# Stepwise mutation of a minibinder against a Rieske domain

The target was a Rieske domain-containing protein from the Terrabacteria group, possibly one domain of a longer chain.

Target sequence: MSWTKVLSVDSLAPGARQVVKVGENSILLINNNGQFHAVGNRCPHLKLSMTKGQITEDGAIVCPWHRSSFDLCSGAVKDWITWPPVVNKAMAAVSQPQALPVYPLRIEDGSIWIDA

Starting binder, 94 residues: GRKKLLDYAEKLFKEAYEKLPPEYKKFAKKLRLLYNSFMINLAETGVDDEEDIKKAIEFELKVSALIFPSEEVKNIIRKMYRKMFEFAKEYRKQ

The site comprised target loops bearing Arg42, His45 to Ser49, Lys52, Pro64 to Arg67 and Trp83 to Val86, together with helical residues Val87, Ala90, Met91 and Val94. The binder met it with helices 2 and 3 and their connecting loop. All structures and binding changes came from a computational model, and none was measured. Each step mutated the best binder so far, termed the reference.

## Step 1. K55W

K55W was predicted to make binding far worse. Lys55, in binder helix 3, had rested against target Leu48. The variant could not be placed reliably, so whether added bulk or lost charge mattered remained unclear.

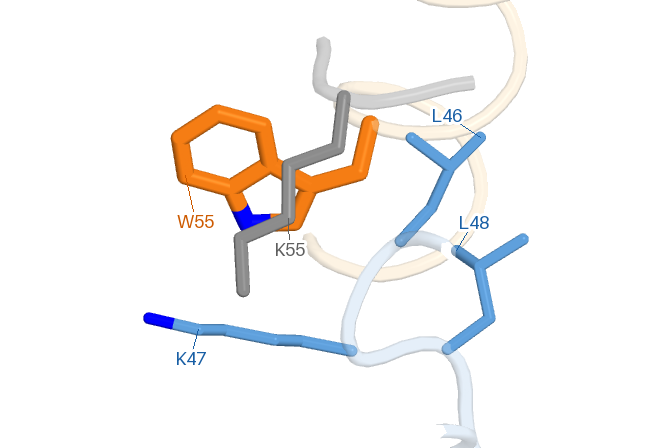
K55W beside target Leu46, Lys47 and Leu48, with the old side chain gray, the new one orange and target residues blue. Each close-up shows one of several predicted models, with close polar atoms joined by dashes; the discussion ignores those that don't recur across predictions.

## Step 2. K62M

Evaluation of K62M suggested essentially unchanged binding, and the reference stood. In helix 3, methionine kept the lysine's packing against target Val94 but lost its hydrogen bond to that residue's backbone, which therefore seemed dispensable.

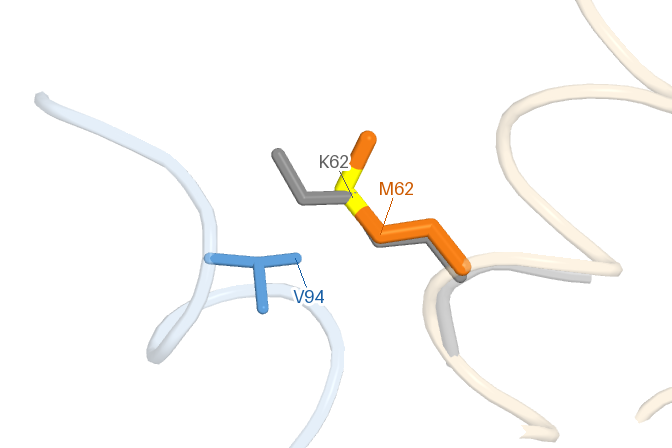
K62M beside target Val94.

## Step 3. A56D

The A56D form performed better than the reference in the model and replaced it. Like alanine, Asp56 in helix 3 lay against target Trp65, but it also hydrogen-bonded to target His66. A short carboxylate reaching the imidazole plausibly explained the gain, although binder Asn41 also acquired hydrogen bonds to target Arg67 and the Pro64 backbone.

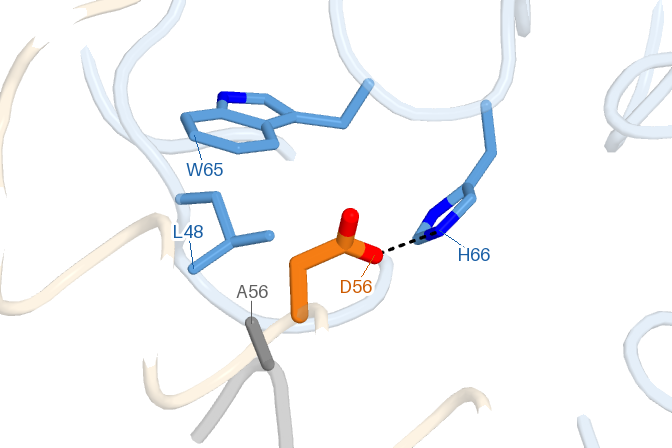
A56D with target Leu48, Trp65 and His66.

## Step 4. N41W

With N41W, predicted binding fell sharply, and the mutation was set aside. Asn41, in helix 2, had touched target Trp83 and hydrogen-bonded to Arg67 and the backbone of Pro64 and Trp65. No dependable pose emerged to explain the loss in this background.

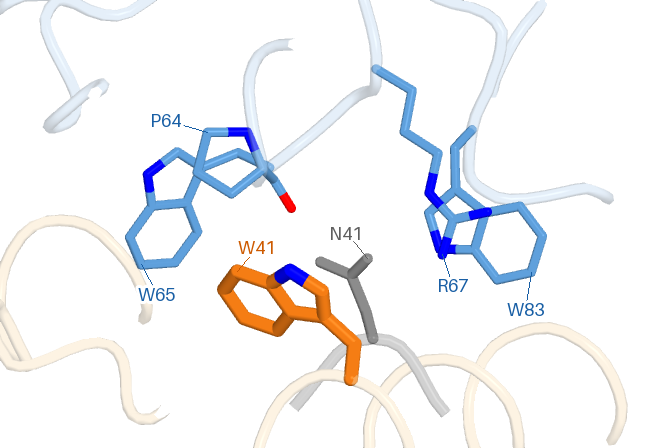
N41W laid onto the earlier design's pose, with target Pro64, Trp65, Arg67 and Trp83.

## Step 5. V63Q

Against the reference, V63Q was predicted to leave a much poorer binder. Val63, in helix 3, had nestled against target Val87 and Met91. The variant's placement was uncertain, but a polar amide probably suited that hydrophobic patch badly.

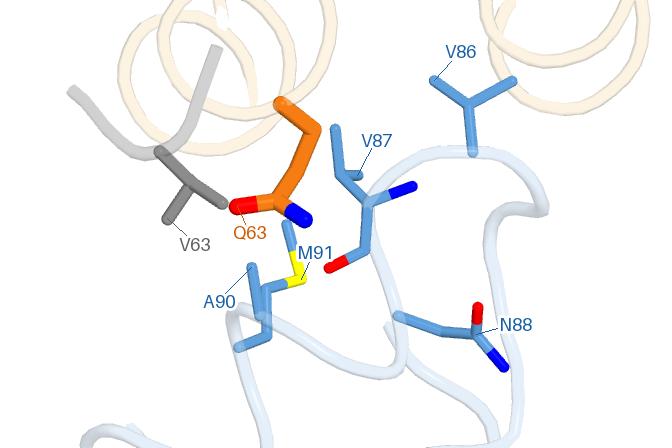
V63Q laid onto the earlier design's pose, near target Val87, Ala90 and Met91.

## Step 6. E60H

E60H made the binder bind better in the model and was carried forward. Glu60, in helix 3, had grazed target His66 and Pro84, whereas histidine grazed only Pro84. Binder Asn41 now hydrogen-bonded to target Trp83, while binder Glu44 lost its salt bridge to target Arg67. These contacts explained little, though removing a negative charge near binder Asp56 may have helped.

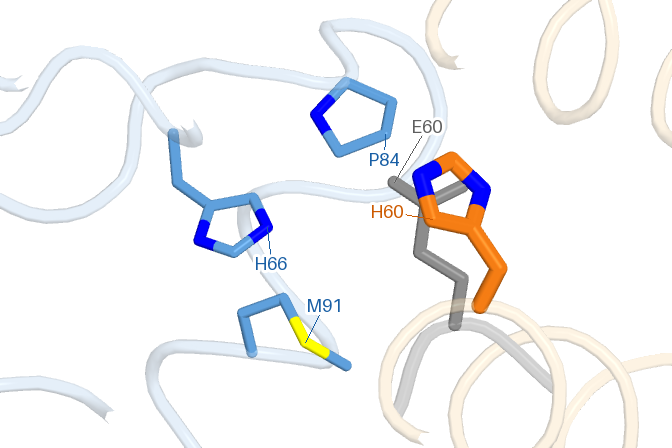
E60H with target His66, Pro84 and Met91.

## Step 7. I40M

Modelling I40M suggested poorer binding, so isoleucine stayed. Both side chains contacted target Trp83 from helix 2. A backbone hydrogen bond from binder Ser37 to Trp83 disappeared, and flexible methionine may have supported the ring less firmly.

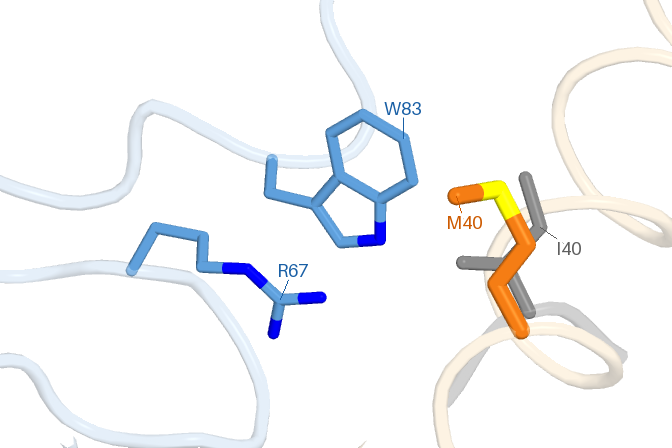
I40M with target Arg67 and Trp83.

## Step 8. I53M

The I53M form was predicted to perform worse than the reference. Either residue at this helix 3 position leaned on target Trp65, so the contacts did not account for the decline.

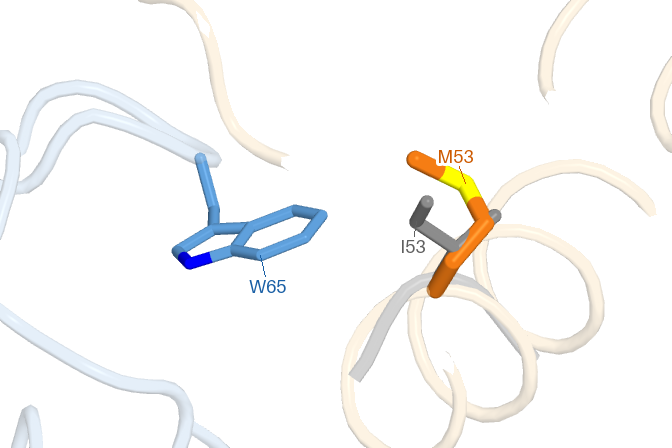
I53M beside target Trp65.

## Step 9. F59Q

With F59Q, predicted binding showed no clear movement, and phenylalanine was retained. From helix 3, Phe59 had covered target His45, Leu46, His66 and Met91, while glutamine reached only Leu46 and Met91. Despite its broad footprint, the aromatic ring appeared replaceable.

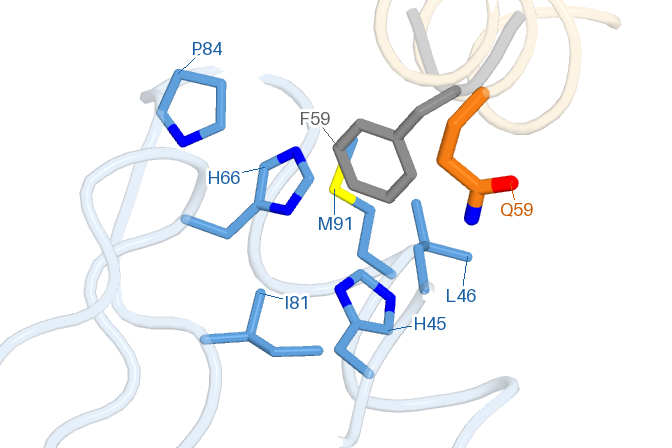
F59Q among target His45, Leu46, His66 and Met91.

## Step 10. K30R

K30R was predicted to leave the binder about as good as the reference, and was not adopted. Both basic residues merely brushed target Val86 from helix 2, consistent with a peripheral position.

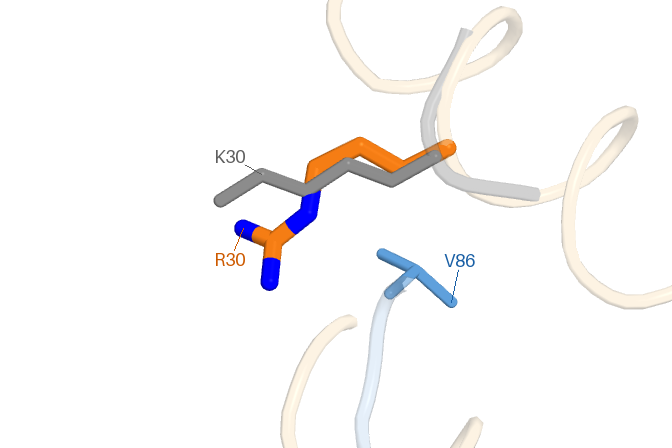
K30R near target Val86.

## Step 11. I67L

I67L made no appreciable difference to modelled binding, and the reference stood. Ile67, in helix 3, had only skimmed target Val87, and leucine made no lasting contact, so there was apparently little to lose.

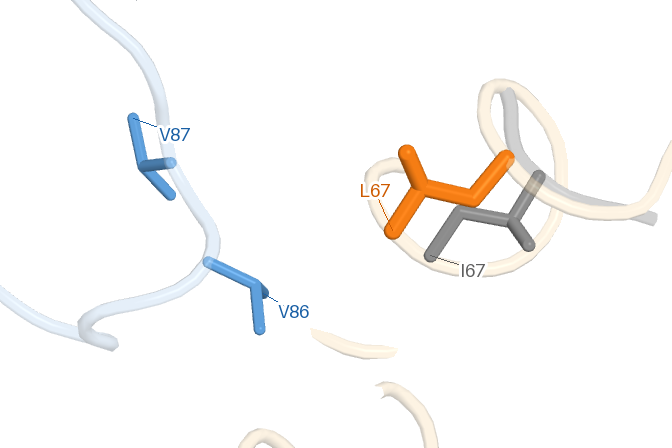
I67L near target Val86 and Val87.

## Step 12. V47I

Evaluation of V47I suggested poorer binding. Val47, in the binder's connecting loop, had fitted against target Lys52, Pro64 and Trp65, but isoleucine held none of these contacts steadily. The niche may have been too snug for one more carbon.

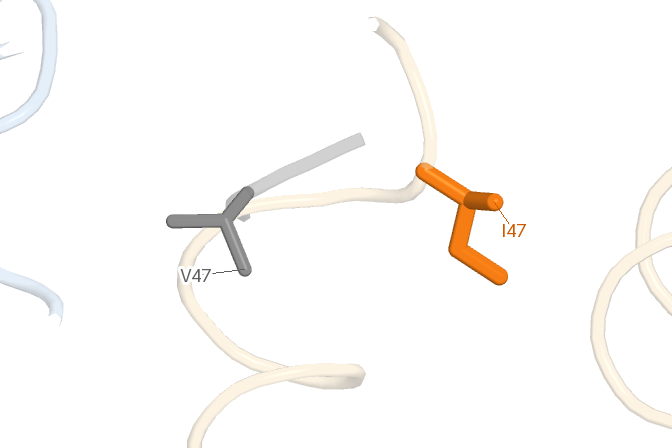
V47I with the old binder laid onto the new pose, where no target residue is close enough to be drawn.

## Step 13. T45I

The T45I form performed on a par with the reference in the model and was not kept. In helix 2, isoleucine preserved threonine's contact with target Pro64, added Trp65 and made a backbone hydrogen bond to Lys52. Binder Val47, however, lost Lys52 and Pro64, so gains and losses may have cancelled.

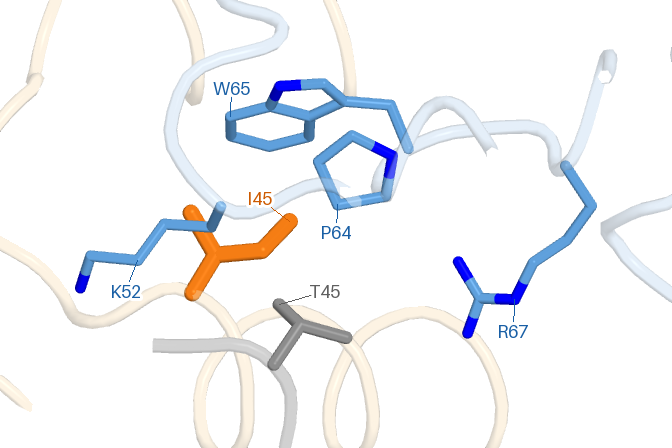
T45I with target Lys52, Pro64, Trp65 and Arg67.

## Step 14. D56Q

With D56Q, predicted binding dropped steeply. Glutamine still touched target Trp65 but lost the hydrogen bond to His66, and binder Asn41 lost its bond to target Arg67. Since alanine had also been inferior, aspartate's short reach and charge probably mattered more than polarity alone.

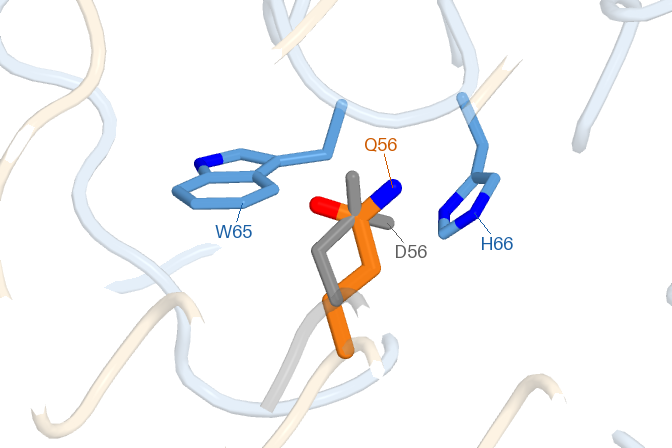
D56Q with target Trp65 and His66.

## Step 15. D52K

Against the reference, D52K was predicted to yield a far poorer binder. Asp52, in helix 3, had formed a salt bridge with target Arg42, hydrogen-bonded to the Ser49 backbone and touched Leu48 and Trp65. No trustworthy pose was obtained, but charge reversal presumably turned attraction to Arg42 into repulsion.

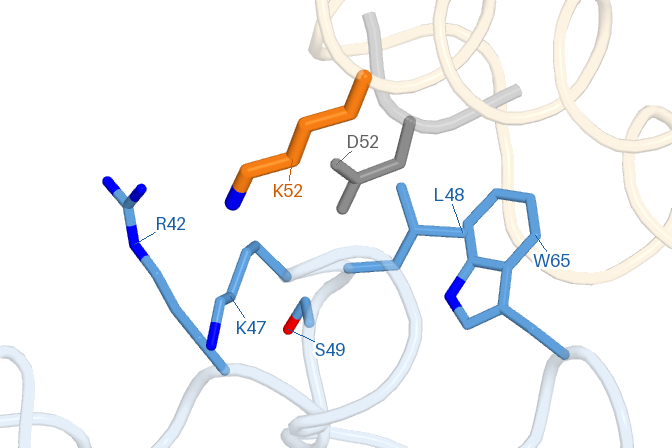
D52K with target Arg42, Leu48, Ser49 and Trp65.

## Step 16. G46Q

G46Q made the binder bind worse in the model. Both residues only grazed target Lys52, but neighbouring binder Val47 lost its packing there. The loop may have relied on a backbone conformation that glycine adopts most easily.

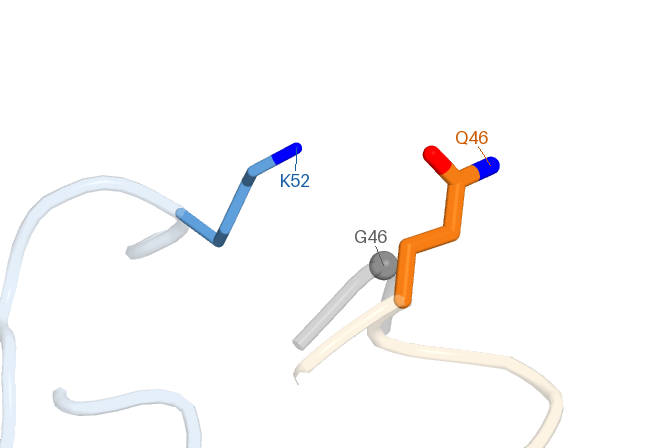
G46Q near target Lys52.

## Step 17. N41G

Modelling N41G suggested poorer binding. Asn41 had hydrogen-bonded to target Arg67, Trp83 and the Trp65 backbone, whereas glycine kept no stable contact. Removing the side chain probably left a gap and may also have loosened helix 2.

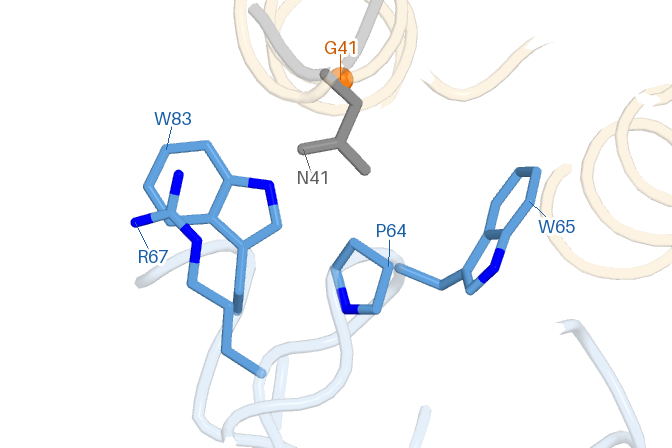
N41G with target Pro64, Trp65, Arg67 and Trp83.

## Step 18. N41W

The N41W form was predicted to perform far better than the reference and replaced it. Trp41 gave up asparagine's hydrogen bonds, made one to the target Pro64 backbone and packed against target Trp65 and Trp83. Binder Leu33 and Leu34 also gained contact with target Pro85. The indole plausibly supplied both a broad aromatic surface and a hydrogen-bond donor.

The same mutation had scored far worse in step 4, in a binder differing only by Glu60 in place of His60. Its predicted benefit thus depended on E60H, for reasons the contacts did not reveal.

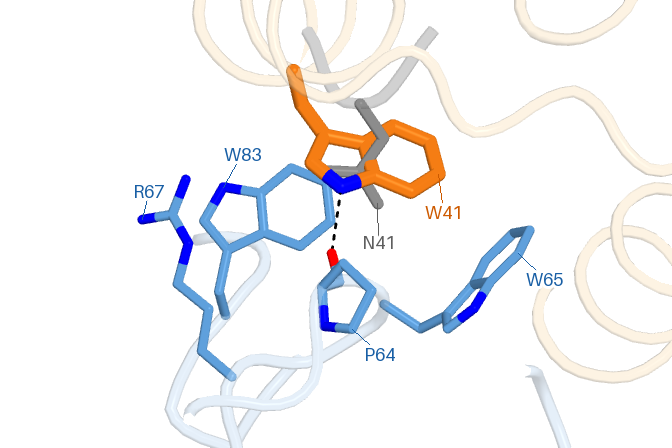
N41W with target Pro64, Trp65, Arg67 and Trp83.

## Step 19. V63D

With V63D, predicted binding declined sharply, and valine stayed. Val63 had packed against target Ala90 and Met91, while aspartate kept only Met91. Binder Leu33 and Leu34 also lost their contacts with the target's Pro84–Pro85 segment. As with glutamine, a polar group seemed ill suited to this hydrophobic surface.

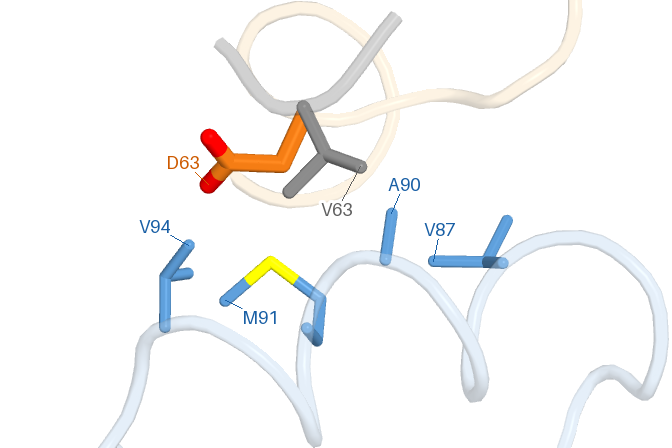
V63D with target Val87, Ala90, Met91 and Val94.

## The resulting design and the demands of the site

The best design combined A56D, E60H and N41W. It was predicted to bind far better than the starting binder, through a confidently modelled interface.

Final binder: GRKKLLDYAEKLFKEAYEKLPPEYKKFAKKLRLLYNSFMIWLAETGVDDEEDIKKDIEFHLKVSALIFPSEEVKNIIRKMYRKMFEFAKEYRKQ

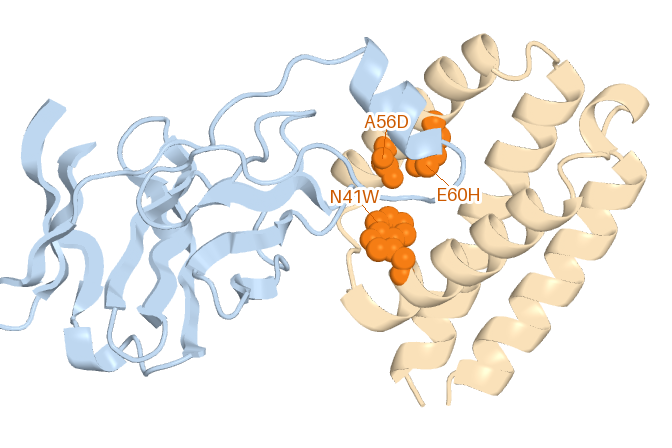
The final complex, with the target pale blue, the binder pale orange and side chains differing from the start as orange spheres.

The predictions favored an interface built around target Trp65, contacted by binder Trp41, Val47, Asp52, Ile53 and Asp56. Tryptophan at 41 also reached target Trp83, but was favored only with His60 present. Aspartate was preferred at 52 and 56, facing target Arg42 and His66 respectively. Position 63 called for a compact nonpolar side chain against target Ala90 and Met91.

The predictions also favored keeping binder Ile40, Gly46, Val47, Ile53 and Lys55, while positions 30, 45, 59, 62 and 67 tolerated the one substitution tried at each. The changes to avoid were polar residues at 63, charge reversal at 52, glutamine at 56, tryptophan at 55, glycine at 41, methionine at 40 or 53, and added bulk at loop positions 46 and 47.